Side-chain variants of a nanobody against a DUF4936 domain-containing protein

The target was a DUF4936 domain-containing protein from Betaproteobacteria.

Target sequence: MAAALYIYYRVQDNILLIRQQAETLLAEIEKTIGIKGRLLQRRDDAQTWMEVYETVADTAALQQALQGALATRPLLAALARHEEWFVPLA

Starting nanobody, numbered sequentially rather than by an antibody scheme: QVQLQESGGGLVQAGGSLRLSCTTSGFTVSDYQSSWFRQAPGEEREFVGRILPSTDLTRYADSVKGRFTISRDNAKNTFYLQMNSLKTEDTAVYYCAALERGELEYYWGQGTQVTVSS

All structures and changes in binding were computed predictions, and none was measured in the laboratory.

Our model estimated that the first variant, R50N+Y106N, greatly diminished binding relative to the starting design, which remained the template, the best design so far and the basis for further swaps. In the template, binder R50 in CDR2 hydrogen-bonded to the backbone of target A77 and L79, while binder Y106 in CDR3 bonded to the same L79 backbone and lay against target L79 and A80. The variant could not be placed reliably on the target. Asparagine probably supplied neither the reach of arginine nor the surface of an aromatic ring, although the two effects could not be separated.

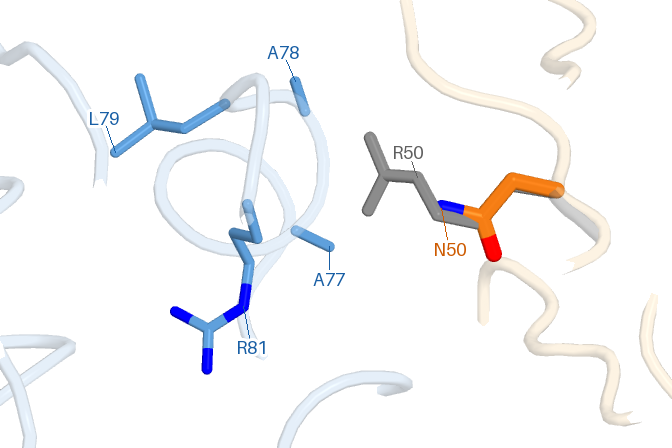
R50N laid onto the template's pose near target A77, A78, L79 and R81, with the old side chain gray, the new one orange and target residues blue. These views use one predicted model apiece and draw its polar contacts as dashes; the text goes by what most predictions agree on, which may be fewer bonds.

Taken together, V29I+E105D appeared binding-neutral in the prediction and were not kept. Binder position 29 in CDR1 had no lasting contact as either valine or isoleucine. Binder E105 only grazed target R10 and Q12, and the shorter aspartate gave up this marginal contact at no evident cost.

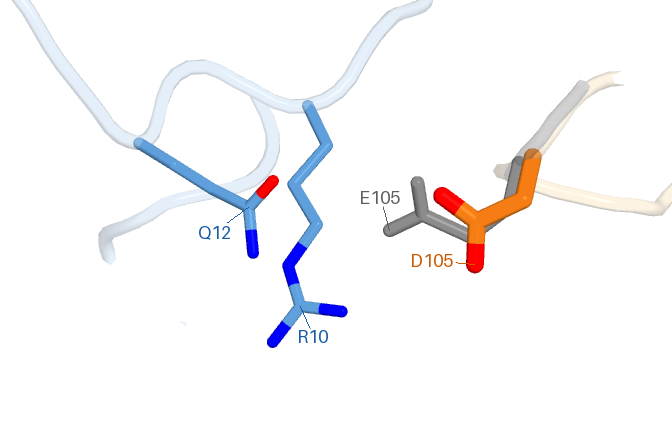
E105D with target R10 and Q12.

The prediction for L57K+R59K was a large setback. In the template's CDR2, L57 rested against target Q63, and binder R59 both hydrogen-bonded to that glutamine and formed a salt bridge with target E83. No dependable complex emerged for the variant. Lysine retains arginine's charge but lacks its flat guanidinium group, and at position 57 it replaced a hydrophobic side chain with a charged one, so either swap could have contributed.

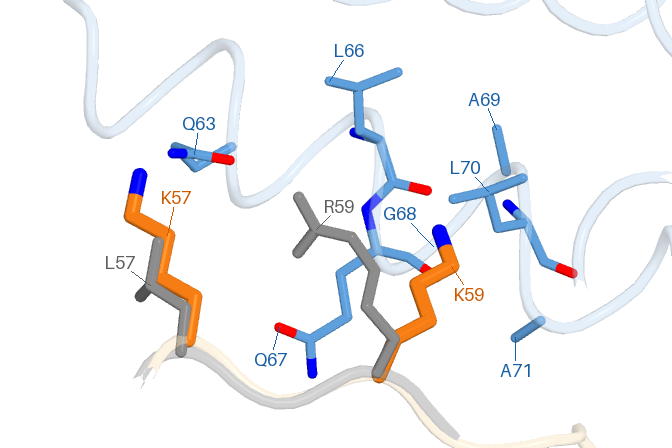
L57K+R59K laid onto the template's pose, with target Q63 and L66 through A71.

The single swap L52N had a strongly unfavorable effect on predicted binding. Binder L52 in CDR2 had packed against target E83, whereas with asparagine the position of the whole nanobody became uncertain. Because the two side chains are similar in size, the result suggested that this site needed nonpolar surface, even beside a charged target residue.

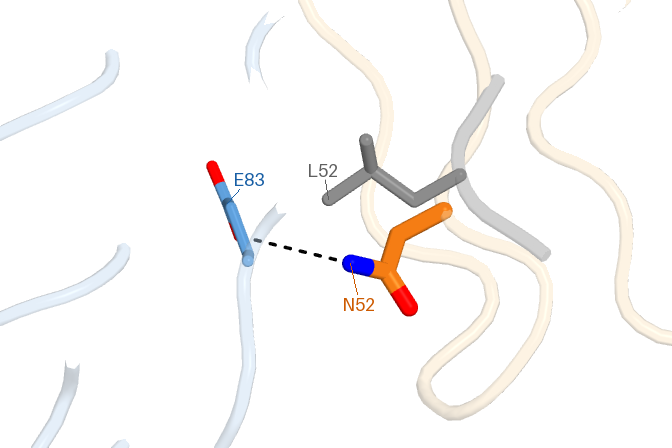
L52N beside target E83.

Carrying E100G, the binder was predicted to bind like the template, which was retained. Binder E100 had only brushed target H82, and the glycine formed a backbone hydrogen bond to it. Elsewhere, binder R50 came close to the similarly charged target R81. The new bond and this possible repulsion may have offset each other.

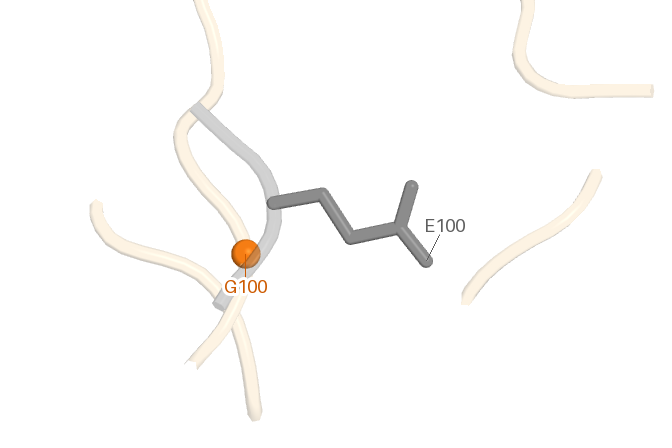
E100G, with no target residue near enough to be drawn.

Our model estimated that R101T+E105N sharply diminished binding. Binder R101 in CDR3 had formed a salt bridge with target E84, while binder E105 sat at the fringe of target R10 and Q12. The variant gave no trustworthy binding geometry. Loss of the salt bridge seemed the likelier cause, since threonine is short and uncharged and position 105 had already tolerated aspartate, but neither swap was tested alone.

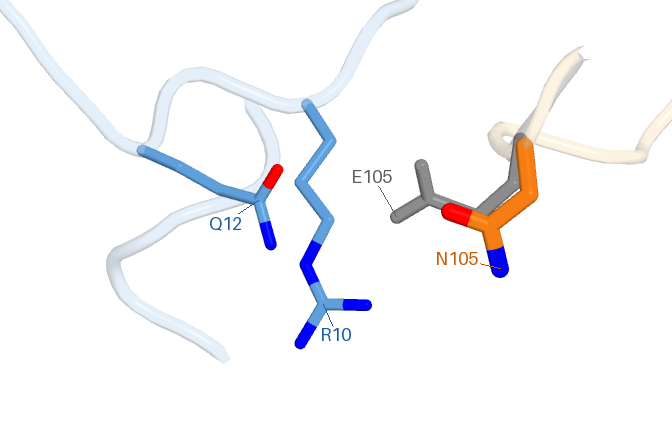
E105N laid onto the template's pose, with target R10 and Q12.

As a pair, L57I+L104F appeared to favor predicted binding strongly, and this variant became the template. Binder I57 lay against target Q63 much as leucine had. In CDR3, L104 had contacted target Y8 and R10, and the phenylalanine kept these partners while extending to target Y9 and H82. A broad, flat ring plausibly covered this strand surface better than a branched aliphatic chain. The contacts therefore pointed toward position 104, without excluding a contribution from position 57.

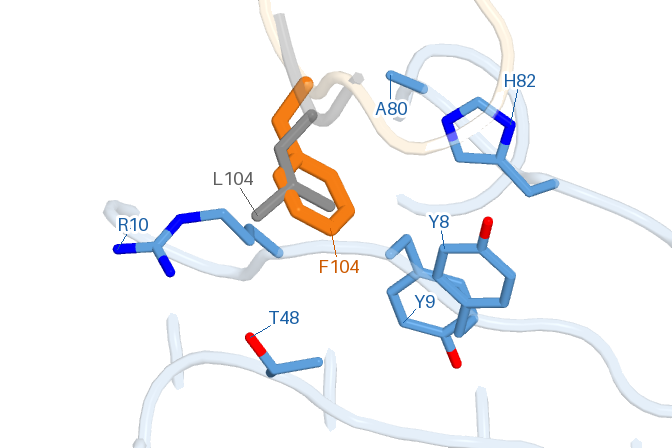
L104F among target Y8, Y9, R10, T48, A80 and H82.

The computed result for R59K+E103V was a severe setback. In the template, binder R59 engaged target Q63 and E83, and binder E103 hydrogen-bonded through its backbone to target H82. The variant had no reliable bound arrangement. Valine could in principle keep a backbone bond, although its branching might alter the loop. Both variants containing K59 had fared very poorly, which cast suspicion on lysine without isolating it.

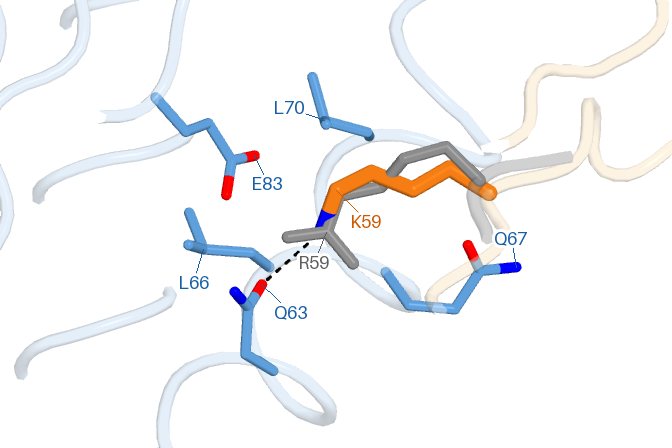
R59K with target Q63, L66, Q67, L70 and E83.

The modelled effect of D56G+G102F was unfavorable for binding. Binder position 56 made no persistent contact before or after, and binder F102, for all its added bulk, only skimmed target Y8 and H82 as glycine had. Binder R59 even gained a hydrogen bond to the backbone of target Q63. These contacts did not explain the decline, although adding a glycine to one loop and removing one from another could have changed their conformational preferences.

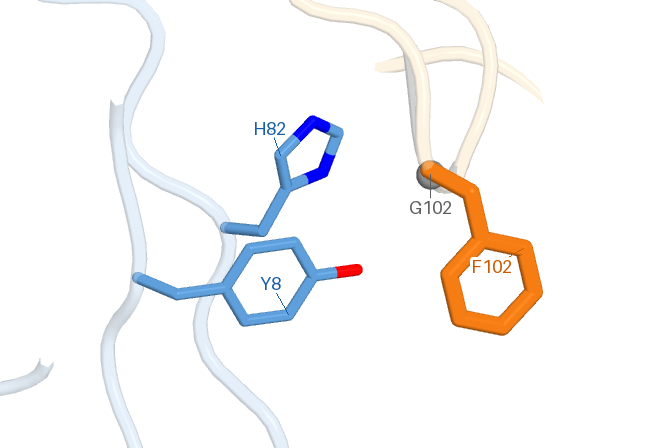
G102F near target Y8 and H82.

Carrying Y106F, the binder was expected to bind better than the template, and the swap was carried forward. The hydrogen bond from binder Y106 to target L79, seen in the starting design, was already absent from this template, leaving only packing against target A80. Phenylalanine preserved that packing. Removing a hydroxyl with no partner on the target may have made the ring easier to bury against this nonpolar patch.

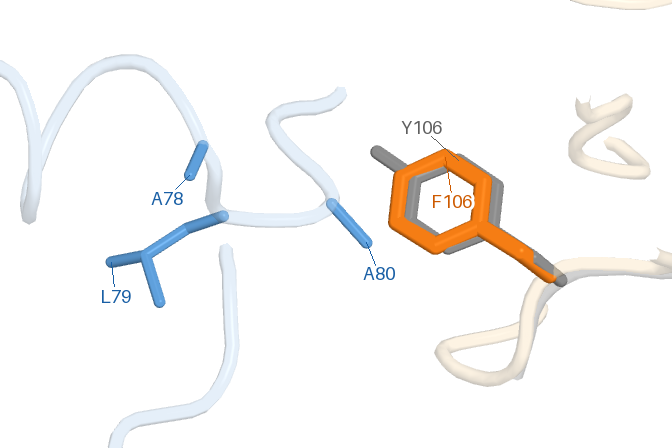
Y106F with target A78, L79 and A80.

Our model estimated that S34N+D56N did not appreciably change binding, and the template stood. Neither binder position, 34 in CDR1 or 56 in CDR2, held a stable contact before or after the swaps, consistent with polar replacements being tolerated away from the interface.

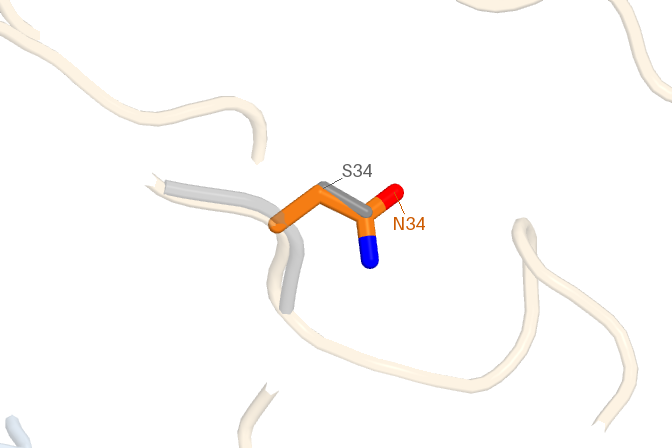
S34N, with no target residue within drawing distance.

Taken together, R50N+E103R appeared to disfavor binding in the model. Binder N50 lost the hydrogen bonds that arginine had made to the backbone of target A77 and L79, whereas binder R103 kept the backbone bond to target H82 despite the charge reversal. Nearby contacts also shifted: binder L52 left target E83, binder T58 replaced Y60 as the backbone partner of target Q67, and binder R59 settled against target Q67 and L70. The lost reach at position 50 offered the simplest explanation, though not a proven one.

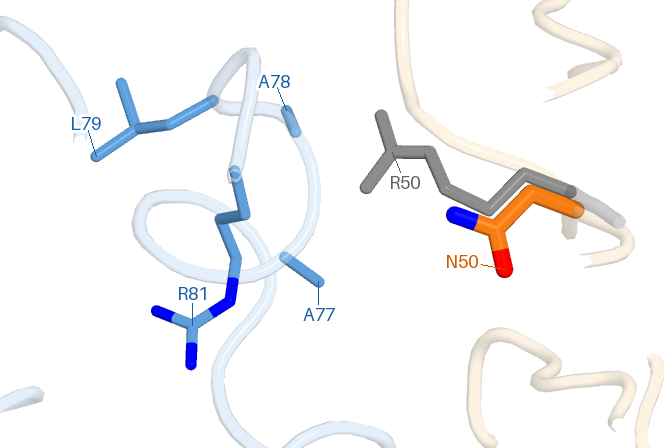
R50N with target A77, A78, L79 and R81.

The prediction for R59H was a neutral change, so arginine stayed. Histidine gave up the hydrogen bond to target Q63 and the salt bridge with target E83, and leaned instead on Q67 and L70 of the target helix. Binder F106 gained contact with target L79, binder T58 took over from Y60 in bonding to target Q67, and binder R50 approached the like charge of target R81. The salt bridge thus seemed dispensable when other packing could compensate.

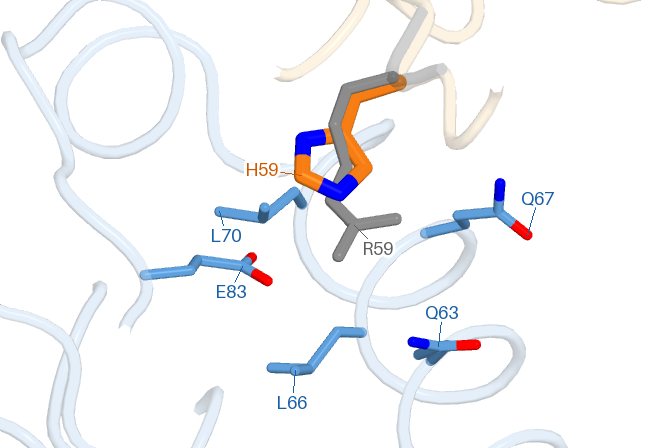
R59H with target Q63, L66, Q67, L70 and E83.

At the same position, R59N was unfavorable for predicted binding. Asparagine also lost the interactions with target Q63 and E83, but made only glancing contact with target Q67 and L70. The backbone bond to target Q67 again passed from binder Y60 to T58, and binder R50 again neared target R81. Comparison with histidine suggested that the small amide surrendered arginine's polar bonds without providing enough packing in return.

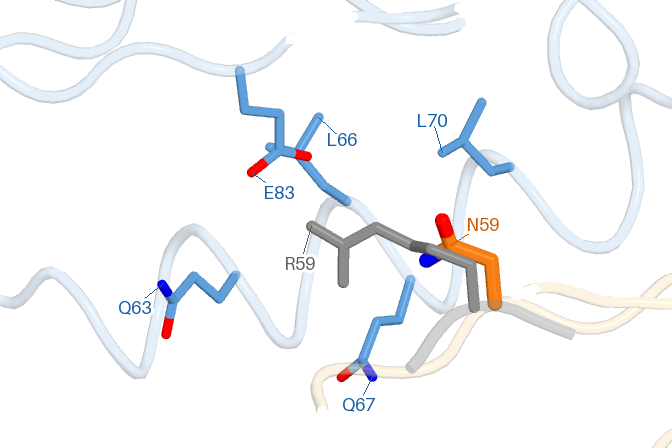
R59N with target Q63, L66, Q67, L70 and E83.

Carrying R50F+T58G, the binder was predicted to bind far worse than the template. Its placement was too uncertain for new contacts to be assigned. A phenylalanine side chain cannot donate the hydrogen bonds that binder R50 made to the backbone of target A77 and L79. Binder T58 had little contact with target Q67, but glycine there may have added to the loss by loosening CDR2.

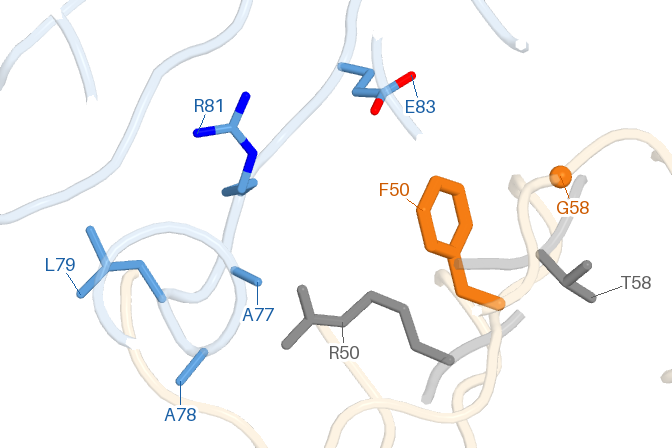
R50F+T58G with target A77, A78, L79, R81 and E83.

Our model estimated that I57F+F104Y diminished binding. Binder F57 still rested on target Q63. Binder Y104 retained target Y8 and R10 and reached target T48, but lost the phenylalanine's contacts with target Y9 and H82. The added hydroxyl may have displaced the ring, although the greater bulk at position 57 could also have been responsible.

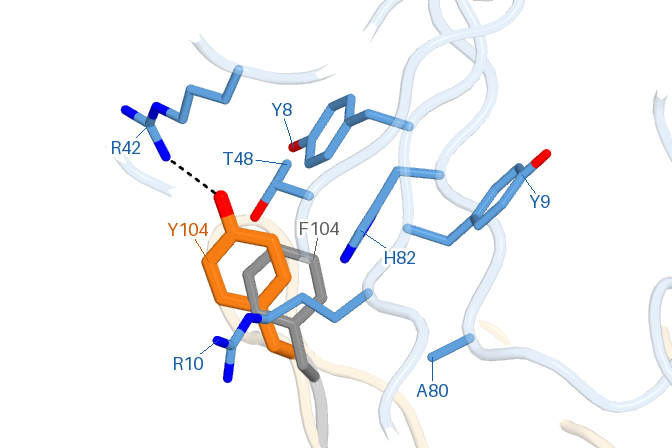
F104Y among target Y8, Y9, R10, R42, T48, A80 and H82.

In combination, Y32W+S54R appeared to favor computed binding, and both swaps entered the template. Neither binder position, 32 in CDR1 or 54 in CDR2, made sustained contact with the target in either form. The contact gained lay elsewhere, between binder F106 and target L79. An indirect effect on loop shape was possible, but the contacts did not reveal a mechanism or which swap mattered.

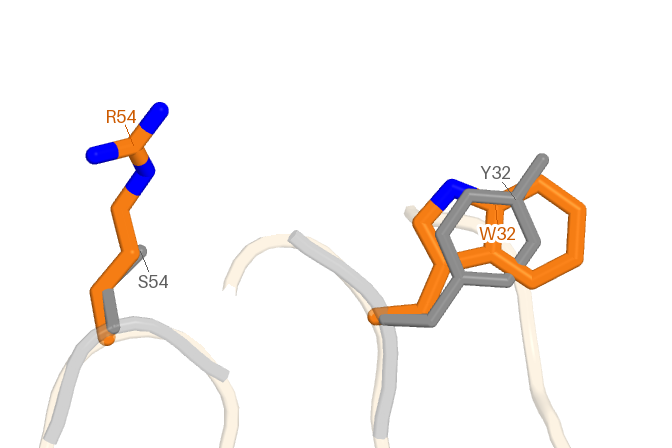
Y32W+S54R, with no target residue close enough to be shown.

The prediction for R50T+R101Q was a large setback. Binder T50 no longer reached the backbone of target A77 and L79, and binder Q101 reduced the salt bridge with target E84 to a hydrogen bond. Binder Q33 also lost its bond to the backbone of target R81, and binder F106 parted from target L79. Removing both arginines apparently loosened the hold along this stretch of the target, with the share of each unresolved.

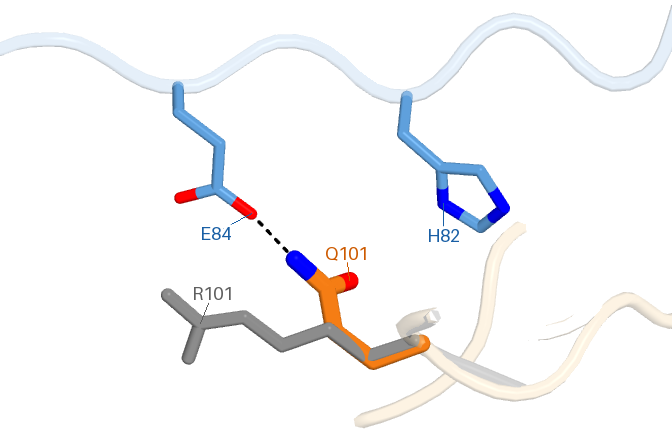
R101Q with target H82 and E84.

The best design overall carried Y32W+S54R+L57I+L104F+Y106F. It was predicted to bind far better than the starting nanobody, and its interface was modelled with confidence.

Final sequence: QVQLQESGGGLVQAGGSLRLSCTTSGFTVSDWQSSWFRQAPGEEREFVGRILPRTDITRYADSVKGRFTISRDNAKNTFYLQMNSLKTEDTAVYYCAALERGEFEFYWGQGTQVTVSS

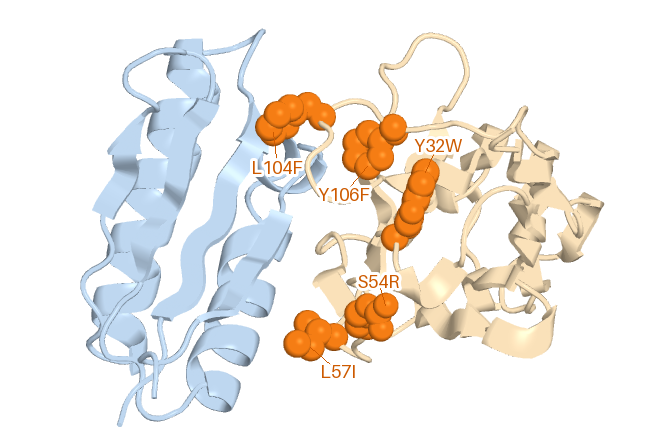
The final complex, with the target pale blue, the binder pale orange and the side chains that differ from the start as orange spheres.

Overall, the predictions favored a binder that gripped target A77 through E84 with long polar side chains flanked by hydrophobic ones. Binder R50 bonded to the backbone of target A77 and L79, binder R101 paired with target E84, and nonpolar binder L52 lay against target E83. Binder position 59 accepted either arginine, linking target Q63 and E83, or histidine, packed against the target helix. Phenylalanine was preferred at binder position 104, over target Y8 to R10, and at 106, over target L79 and A80, while the best design kept an aliphatic residue at 57. Binder Q33, F37, F47, Y60, D62 and L99 also made contacts but were never varied, and binder E103 bonded through its backbone. Binder W32 and R54 were favored as a pair, without steady contacts of their own.

The predictions disfavored asparagine at binder position 52 or 59 and preferred position 106 without its hydroxyl, each shown by a single swap. With less certainty, because the swaps came in pairs, they argued against replacing binder R50 or R101, placing lysine at 59, shrinking 106 to asparagine, or introducing I57F+F104Y or D56G+G102F.